User: The target is a peptidase S53 activation domain-containing protein from unclassified Theionarchaea: MKKFEEISAEVILKSQSGRSLADTDVITAENIDEFMPTAETISEAKRHLQELGFTVVQSGVTLTIMGKLERFKEVFKVEMTLEKDEQTGNVAVHSEGESVIPDSLKNVVENVVFLGPPELF

The starting design is a 79-residue minibinder: SRDVPAELVVKNNRLILYVTVDGKDYTLYYDYIEHGRIYAKSDDGKVTAILIKIKKKKFLIYIYLNGQEYIAVATKRRQ

Co-folded model of the target and the binder:
Amino acid sequence: MKKFEEISAEVILKSQSGRSLADTDVITAENIDEFMPTAETISEAKRHLQELGFTVVQSGVTLTIMGKLERFKEVFKVEMTLEKDEQTGNVAVHSEGESVIPDSLKNVVENVVFLGPPELF
Amino acid sequence: SRDVPAELVVKNNRLILYVTVDGKDYTLYYDYIEHGRIYAKSDDGKVTAILIKIKKKKFLIYIYLNGQEYIAVATKRRQ
Repeated sequence: MKKFEEISAEVILKSQSGRSLADTDVITAENIDEFMPTAETISEAKRHLQELGFTVVQSGVTLTIMGKLERFKEVFKVEMTLEKDEQTGNVAVHSEGESVIPDSLKNVVENVVFLGPPELF
Repeated sequence: SRDVPAELVVKNNRLILYVTVDGKDYTLYYDYIEHGRIYAKSDDGKVTAILIKIKKKKFLIYIYLNGQEYIAVATKRRQ
């Protein structure tokens, strides 16, 4: 096992309606479809992300992707560092600034979000 | 997908998810993290959830109960 294993990110896809899941406070059975990407958006995003060197590990309302830290920095122009938690020995990912979506993805991807350090303790 | 009321809080440095399904309240606790997603479950394991960060402190939440999938959005708050 490598110490510098892949990290995960969540890909927020553009919806059919143009409304953003990140900006709504309420999801109902009647409005959930407004935030859904089309099947074509999902397929195109997956294809481009795979061509850029990412693994798509989950598909749905969002995509979950994995890749090397340097690949995320290179593709999304985001400053990222690893931080070791001295108490647990776990490695956390810190990111700075907003992700820049490359031209090949900007028609289908709204944003890329990182979980960051555990906020549970 | 069916929507449900949900509240996501940090209490005593513990992540707690409160959901109401069909008029009944459930409490779910952090279980583990995999691929940057948070998994939570009730004490008896009958209700599970997947929490996906979509914005600072805001989560998309899938809840699973009796073979049904429910969905919520919640902002994490400290209590």

Where does it sit?

Advisor: Its strands and loops cover the target's sheet around E10, I12, V57 and M66, the stretch from L21 to A29, and the loop carrying L115. All structures and outcomes here are computed, not measured. Each variant is built on the reference, the best design so far, and compared with it.

User: What do the substitutions H35F and R78Y do to affinity?

Advisor: They raise predicted affinity, and this variant becomes the reference. Like the histidine, binder loop residue F35 lies against target V57 and M66 and hydrogen-bonds to S8 through its backbone. A nonpolar ring may suit that greasy patch better, though Y78, which only grazes target F121, could contribute.

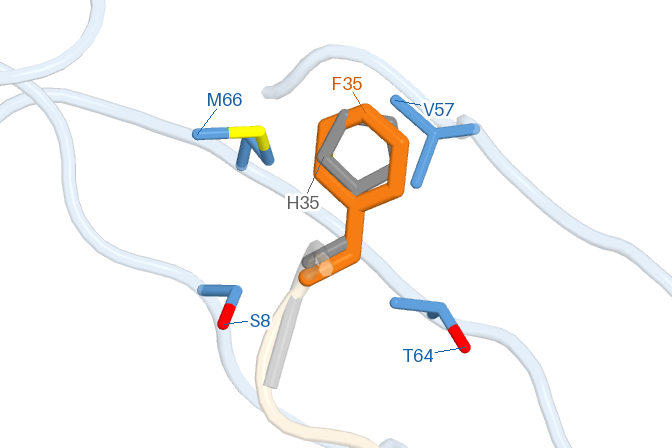
H35F beside target S8, V57, T64 and M66, with the old side chain gray, the new one orange and target residues blue. The close-ups each come from a single predicted structure, whose polar contacts are dashed; only those that persist from model to model count as bonds in the text.

User: How do R2K and I54K affect the favourability of binding?

Advisor: Predicted favourability drops sharply, leaving no reliable pose. Binder R2 has no lasting contact, whereas strand residue I54 rests on target I12 and L21. Putting a charge against those hydrophobic residues is the likelier problem.

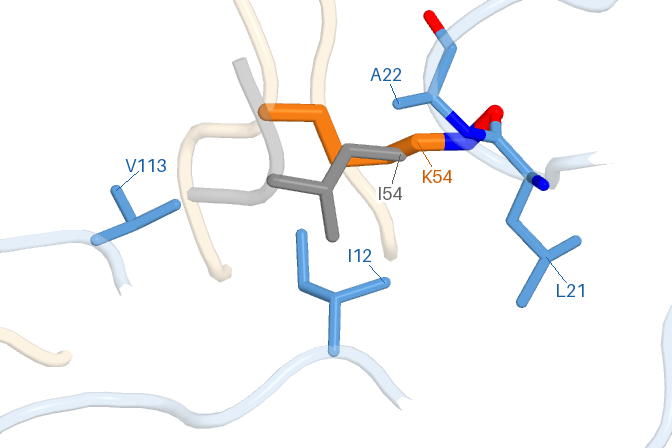
I54K with target I12, L21, A22 and V113.

User: Do S1N and I33A make a better or worse binder?

Advisor: A much worse one, by prediction, with no convincing placement. Binder S1 merely brushes target A29, but strand residue I33 leans on target L115, and alanine may be too short to replace it.

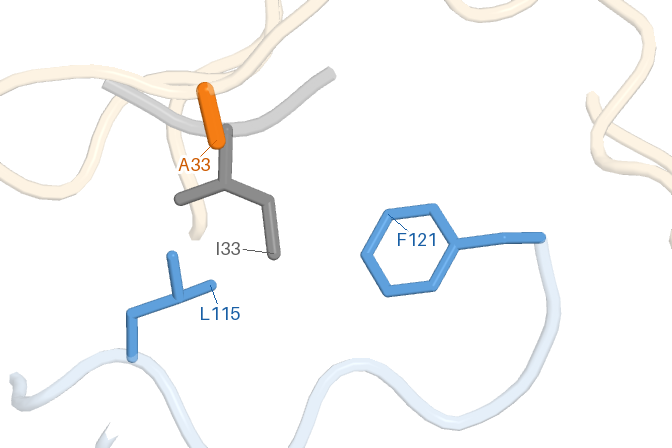
I33A near target L115 and F121.

User: Would K58P and L60E improve the binder?

Advisor: Probably not; it models far worse, without a dependable pose. Binder K58 hydrogen-bonds to the target backbone at A22 and T24 and pairs with D25, while L60 touches target V61. Proline could distort their shared strand, and glutamate brings charge to a nonpolar contact.

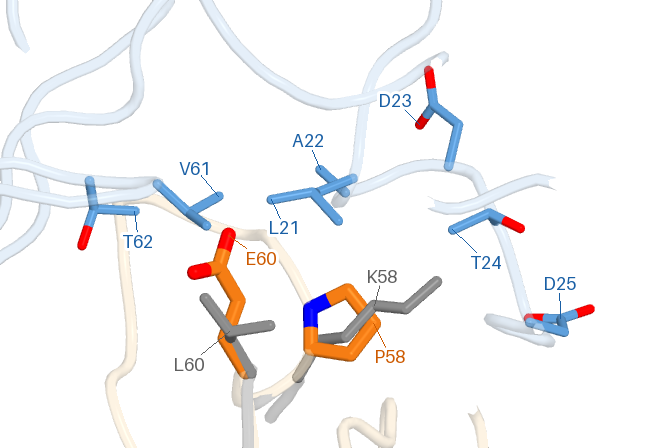
K58P and L60E, laid onto the earlier design's pose, with target L21 to D25, V61 and T62.

User: What do I33M and F59I do to recognition of the target?

Advisor: Predicted recognition suffers badly, and the pose becomes uncertain. Binder I33 sits against target L115, which F59 only skims. Flexible methionine may fit less well than branched isoleucine, but either substitution could be responsible.

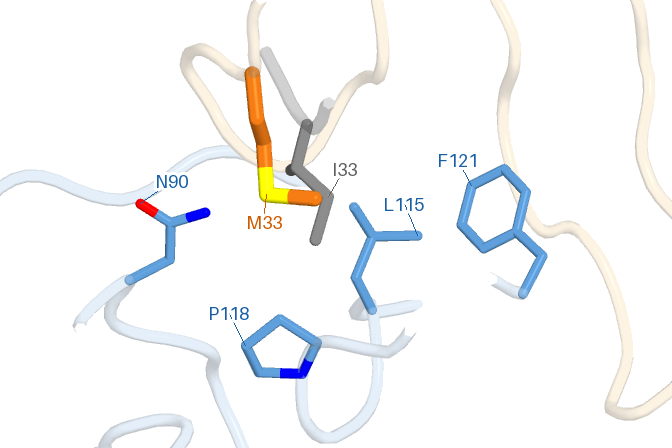
I33M with target N90, L115, P118 and F121.

User: Would I33M with K58Q tighten or loosen the grip?

Advisor: Loosen it greatly in the prediction, again with no reliable pose. Glutamine cannot keep the binder's salt bridge to target D25, but I33M is common to both setbacks, which casts suspicion on it.

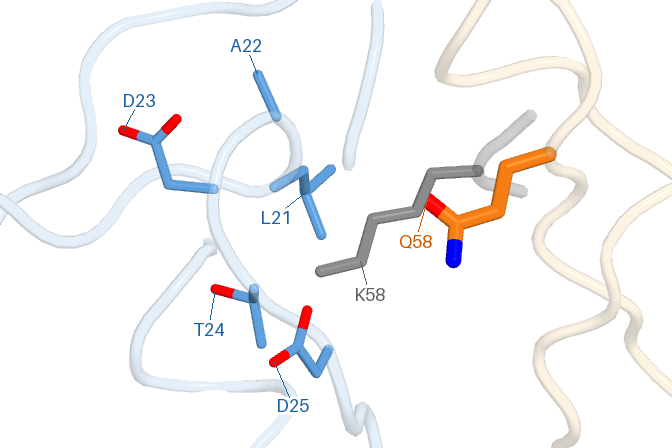
K58Q beside target L21 to D25.

User: What happens to affinity with K55M and F59L?

Advisor: Predicted affinity falls steeply, and no placement is convincing. Binder strand residue K55 touches target A22 and forms a salt bridge with D23. Losing that charge may matter, although F59, near target L115, changes too.

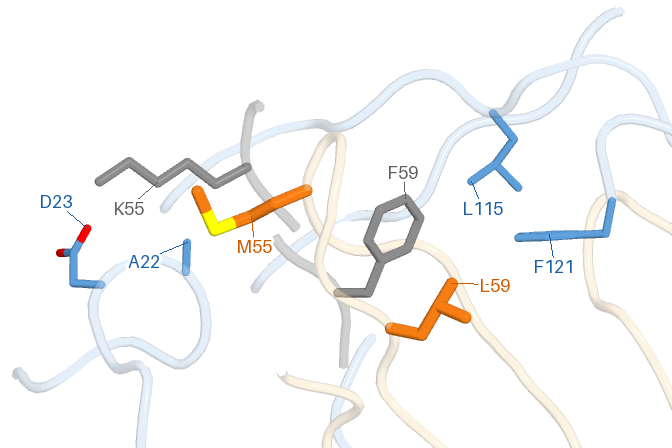
K55M and F59L with target A22, D23, L115 and F121.

User: How does binding favourability respond to P5K and G36A?

Advisor: It goes up in the model, making this the reference. Binder position 5 stays out of steady contact. In the loop, G36 hardly reaches the target, while A36 settles against its S8 and A9, so the added methyl plausibly helps. Binder R37 gains a hydrogen bond to target T62, though F35 loses its bond to S8.

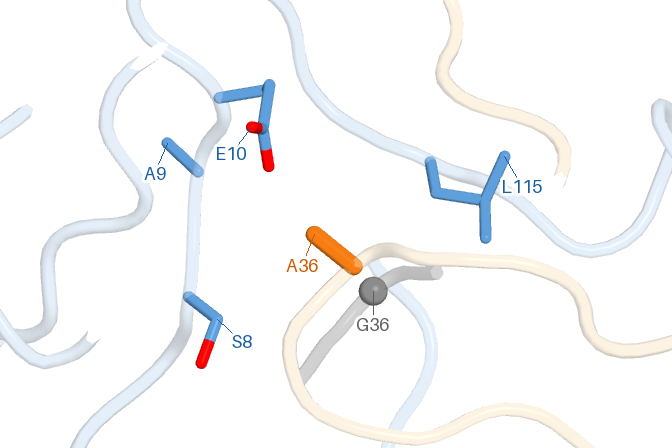
G36A with target S8, A9, E10 and L115.

User: Is the binder better or worse with I33F and I54V?

Advisor: It is predicted to be worse. Binder F33 adds target P117 to its contacts with L115 and L120, but the shorter V54 keeps target I12 and loses L21. That loss may outweigh the gain, or the ring may fit poorly.

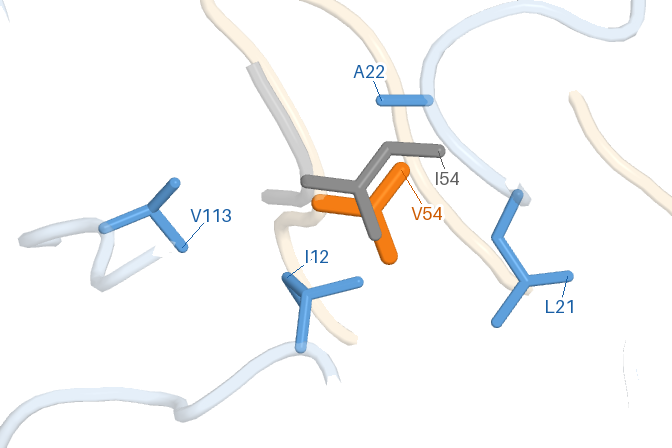
I54V with target I12, L21, A22 and V113.

User: Would K53I and K58T make it better?

Advisor: Probably not; predicted binding looks about the same, so the reference stays. Binder strand residue K53 hydrogen-bonds to the backbone of target F114 and pairs with E119. I53 instead nestles against target E10, V113, F114 and L115, while T58 gives up the lysine's contacts. Gains may offset losses, but neither lysine appears indispensable.

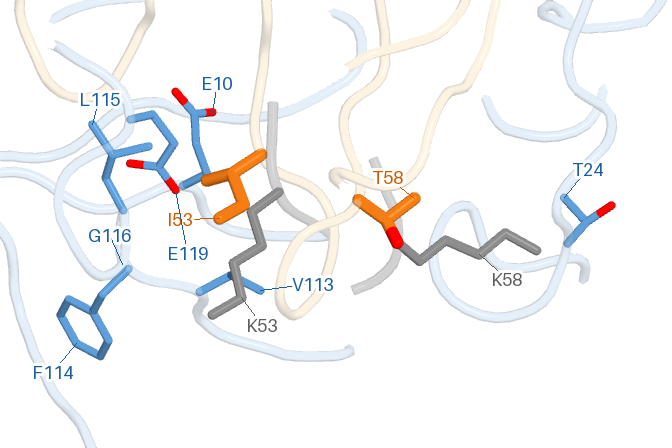
K53I and K58T with target E10, T24, V113 to G116 and E119.

User: How is recognition affected by L60E and I71L?

Advisor: It suffers greatly in the prediction. Binder E60 still lies against target L21, and L71 adds L21 to its contact with target I32. A carboxylate on a hydrophobic surface is the likelier cause, consistent with the earlier L60E variant.

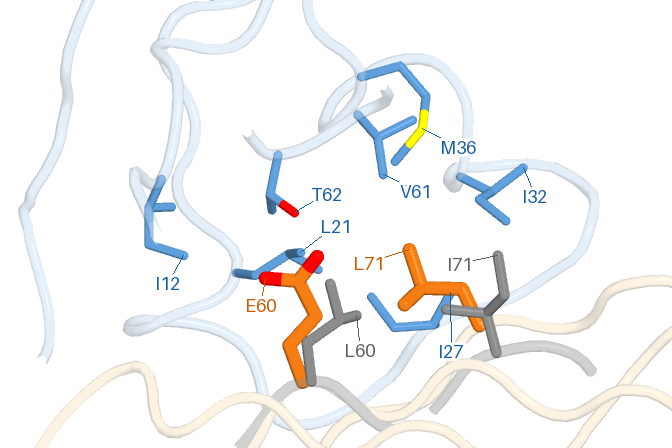
I71L and L60E with target I12, L21, I27, I32, M36, V61 and T62.

User: Would K53P and V73A tighten the grip or loosen it?

Advisor: Tighten it, as modelled, and this becomes the reference. Binder P53 trades the lysine's bonds to target F114 and E119 for packing against E10, V113 and L115. A73 keeps target I27 but leaves D25. A compact nonpolar ring may suit position 53, though the two effects cannot be separated.

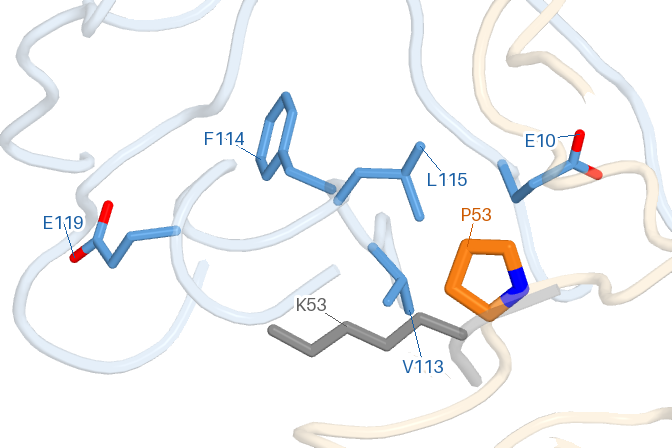
K53P with target E10, V113, F114, L115 and E119.

User: What do V21I and R37Y do to affinity?

Advisor: They leave predicted affinity about level, and the reference stands. Binder position 21 makes no lasting contact. Strand residue R37 pairs with target E10 and hydrogen-bonds to T62 and T64, whereas Y37 lies against E10 and Q58, perhaps compensating through packing.

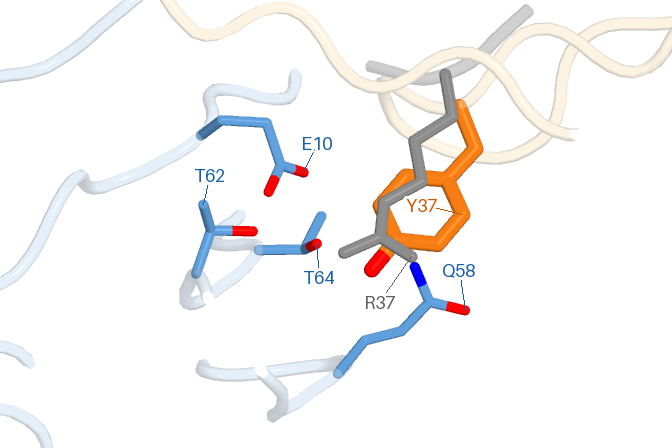
R37Y with target E10, Q58, T62 and T64.

User: How favourable is binding with S1P and P53K?

Advisor: Far less favourable, by prediction. Binder K53 regains its bonds to target F114 and E119 but loses contact with E10, and P1 loses the serine's contact with target E30. This fits a preference for proline at 53, although S1P may share the blame.

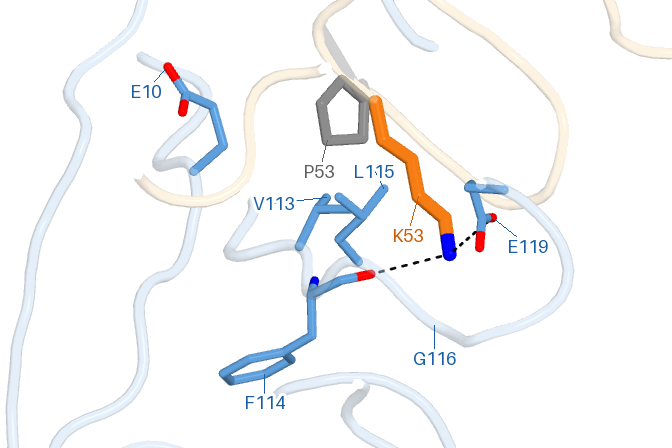
P53K with target E10, V113 to G116 and E119.

User: Do F35N and I54T give a better or worse binder?

Advisor: A worse one in the model. Binder N35 hydrogen-bonds to target S8 and keeps V57, but loses T64 and M66. T54 still touches target I12 and L21, with a more polar side chain. Both plausibly weaken hydrophobic packing.

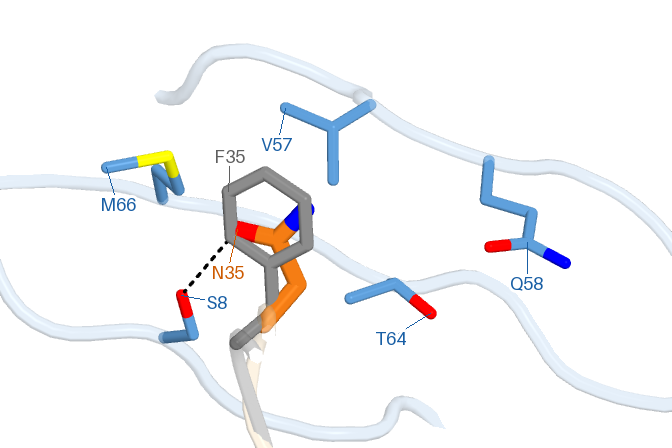
F35N with target S8, V57, Q58, T64 and M66.

User: Would V21I and I33V improve it?

Advisor: Probably not; predicted binding looks essentially unchanged, so neither is kept. Binder I21 has no steady contact. V33 keeps target L115 and exchanges N90 for L120, suggesting that a smaller branched side chain suffices.

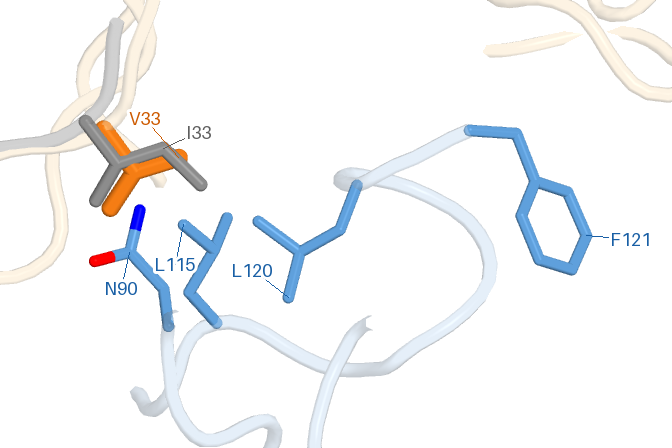
I33V with target N90, L115, L120 and F121.

User: Which design comes out best overall?

Advisor: The one carrying P5K, F35 in place of histidine, G36A, K53P, V73A and R78Y. It is predicted to bind far better than the start, with a confidently modelled interface: SRDVKAELVVKNNRLILYVTVDGKDYTLYYDYIEFARIYAKSDDGKVTAILIPIKKKKFLIYIYLNGQEYIAAATKRYQ

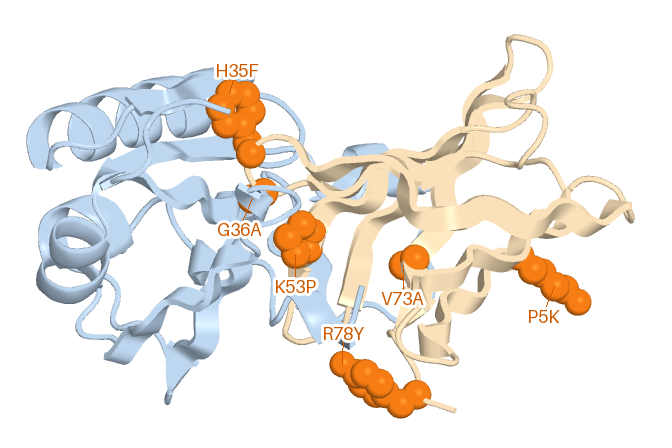
The final complex, with the target pale blue, the binder pale orange and side chains differing from the start as orange spheres.

User: What does this target want from a binder?

Advisor: The predictions favor well-fitted nonpolar side chains: isoleucine or valine at binder position 33 against target L115, phenylalanine at 35 over V57 and M66, alanine at 36 beside S8 and A9, proline at 53 against V113 and L115, isoleucine at 54 on I12 and L21, and leucine at 60 near I27 and I32. Binder K55, paired with target D23, seems worth keeping, while the polar contacts of R37 and K58 look replaceable.

They disfavor charge at binder positions 54 and 60, smaller or polar residues at 35 and 54, and alanine, methionine or possibly phenylalanine at 33. Since the substitutions come in pairs, each single-position preference remains an inference.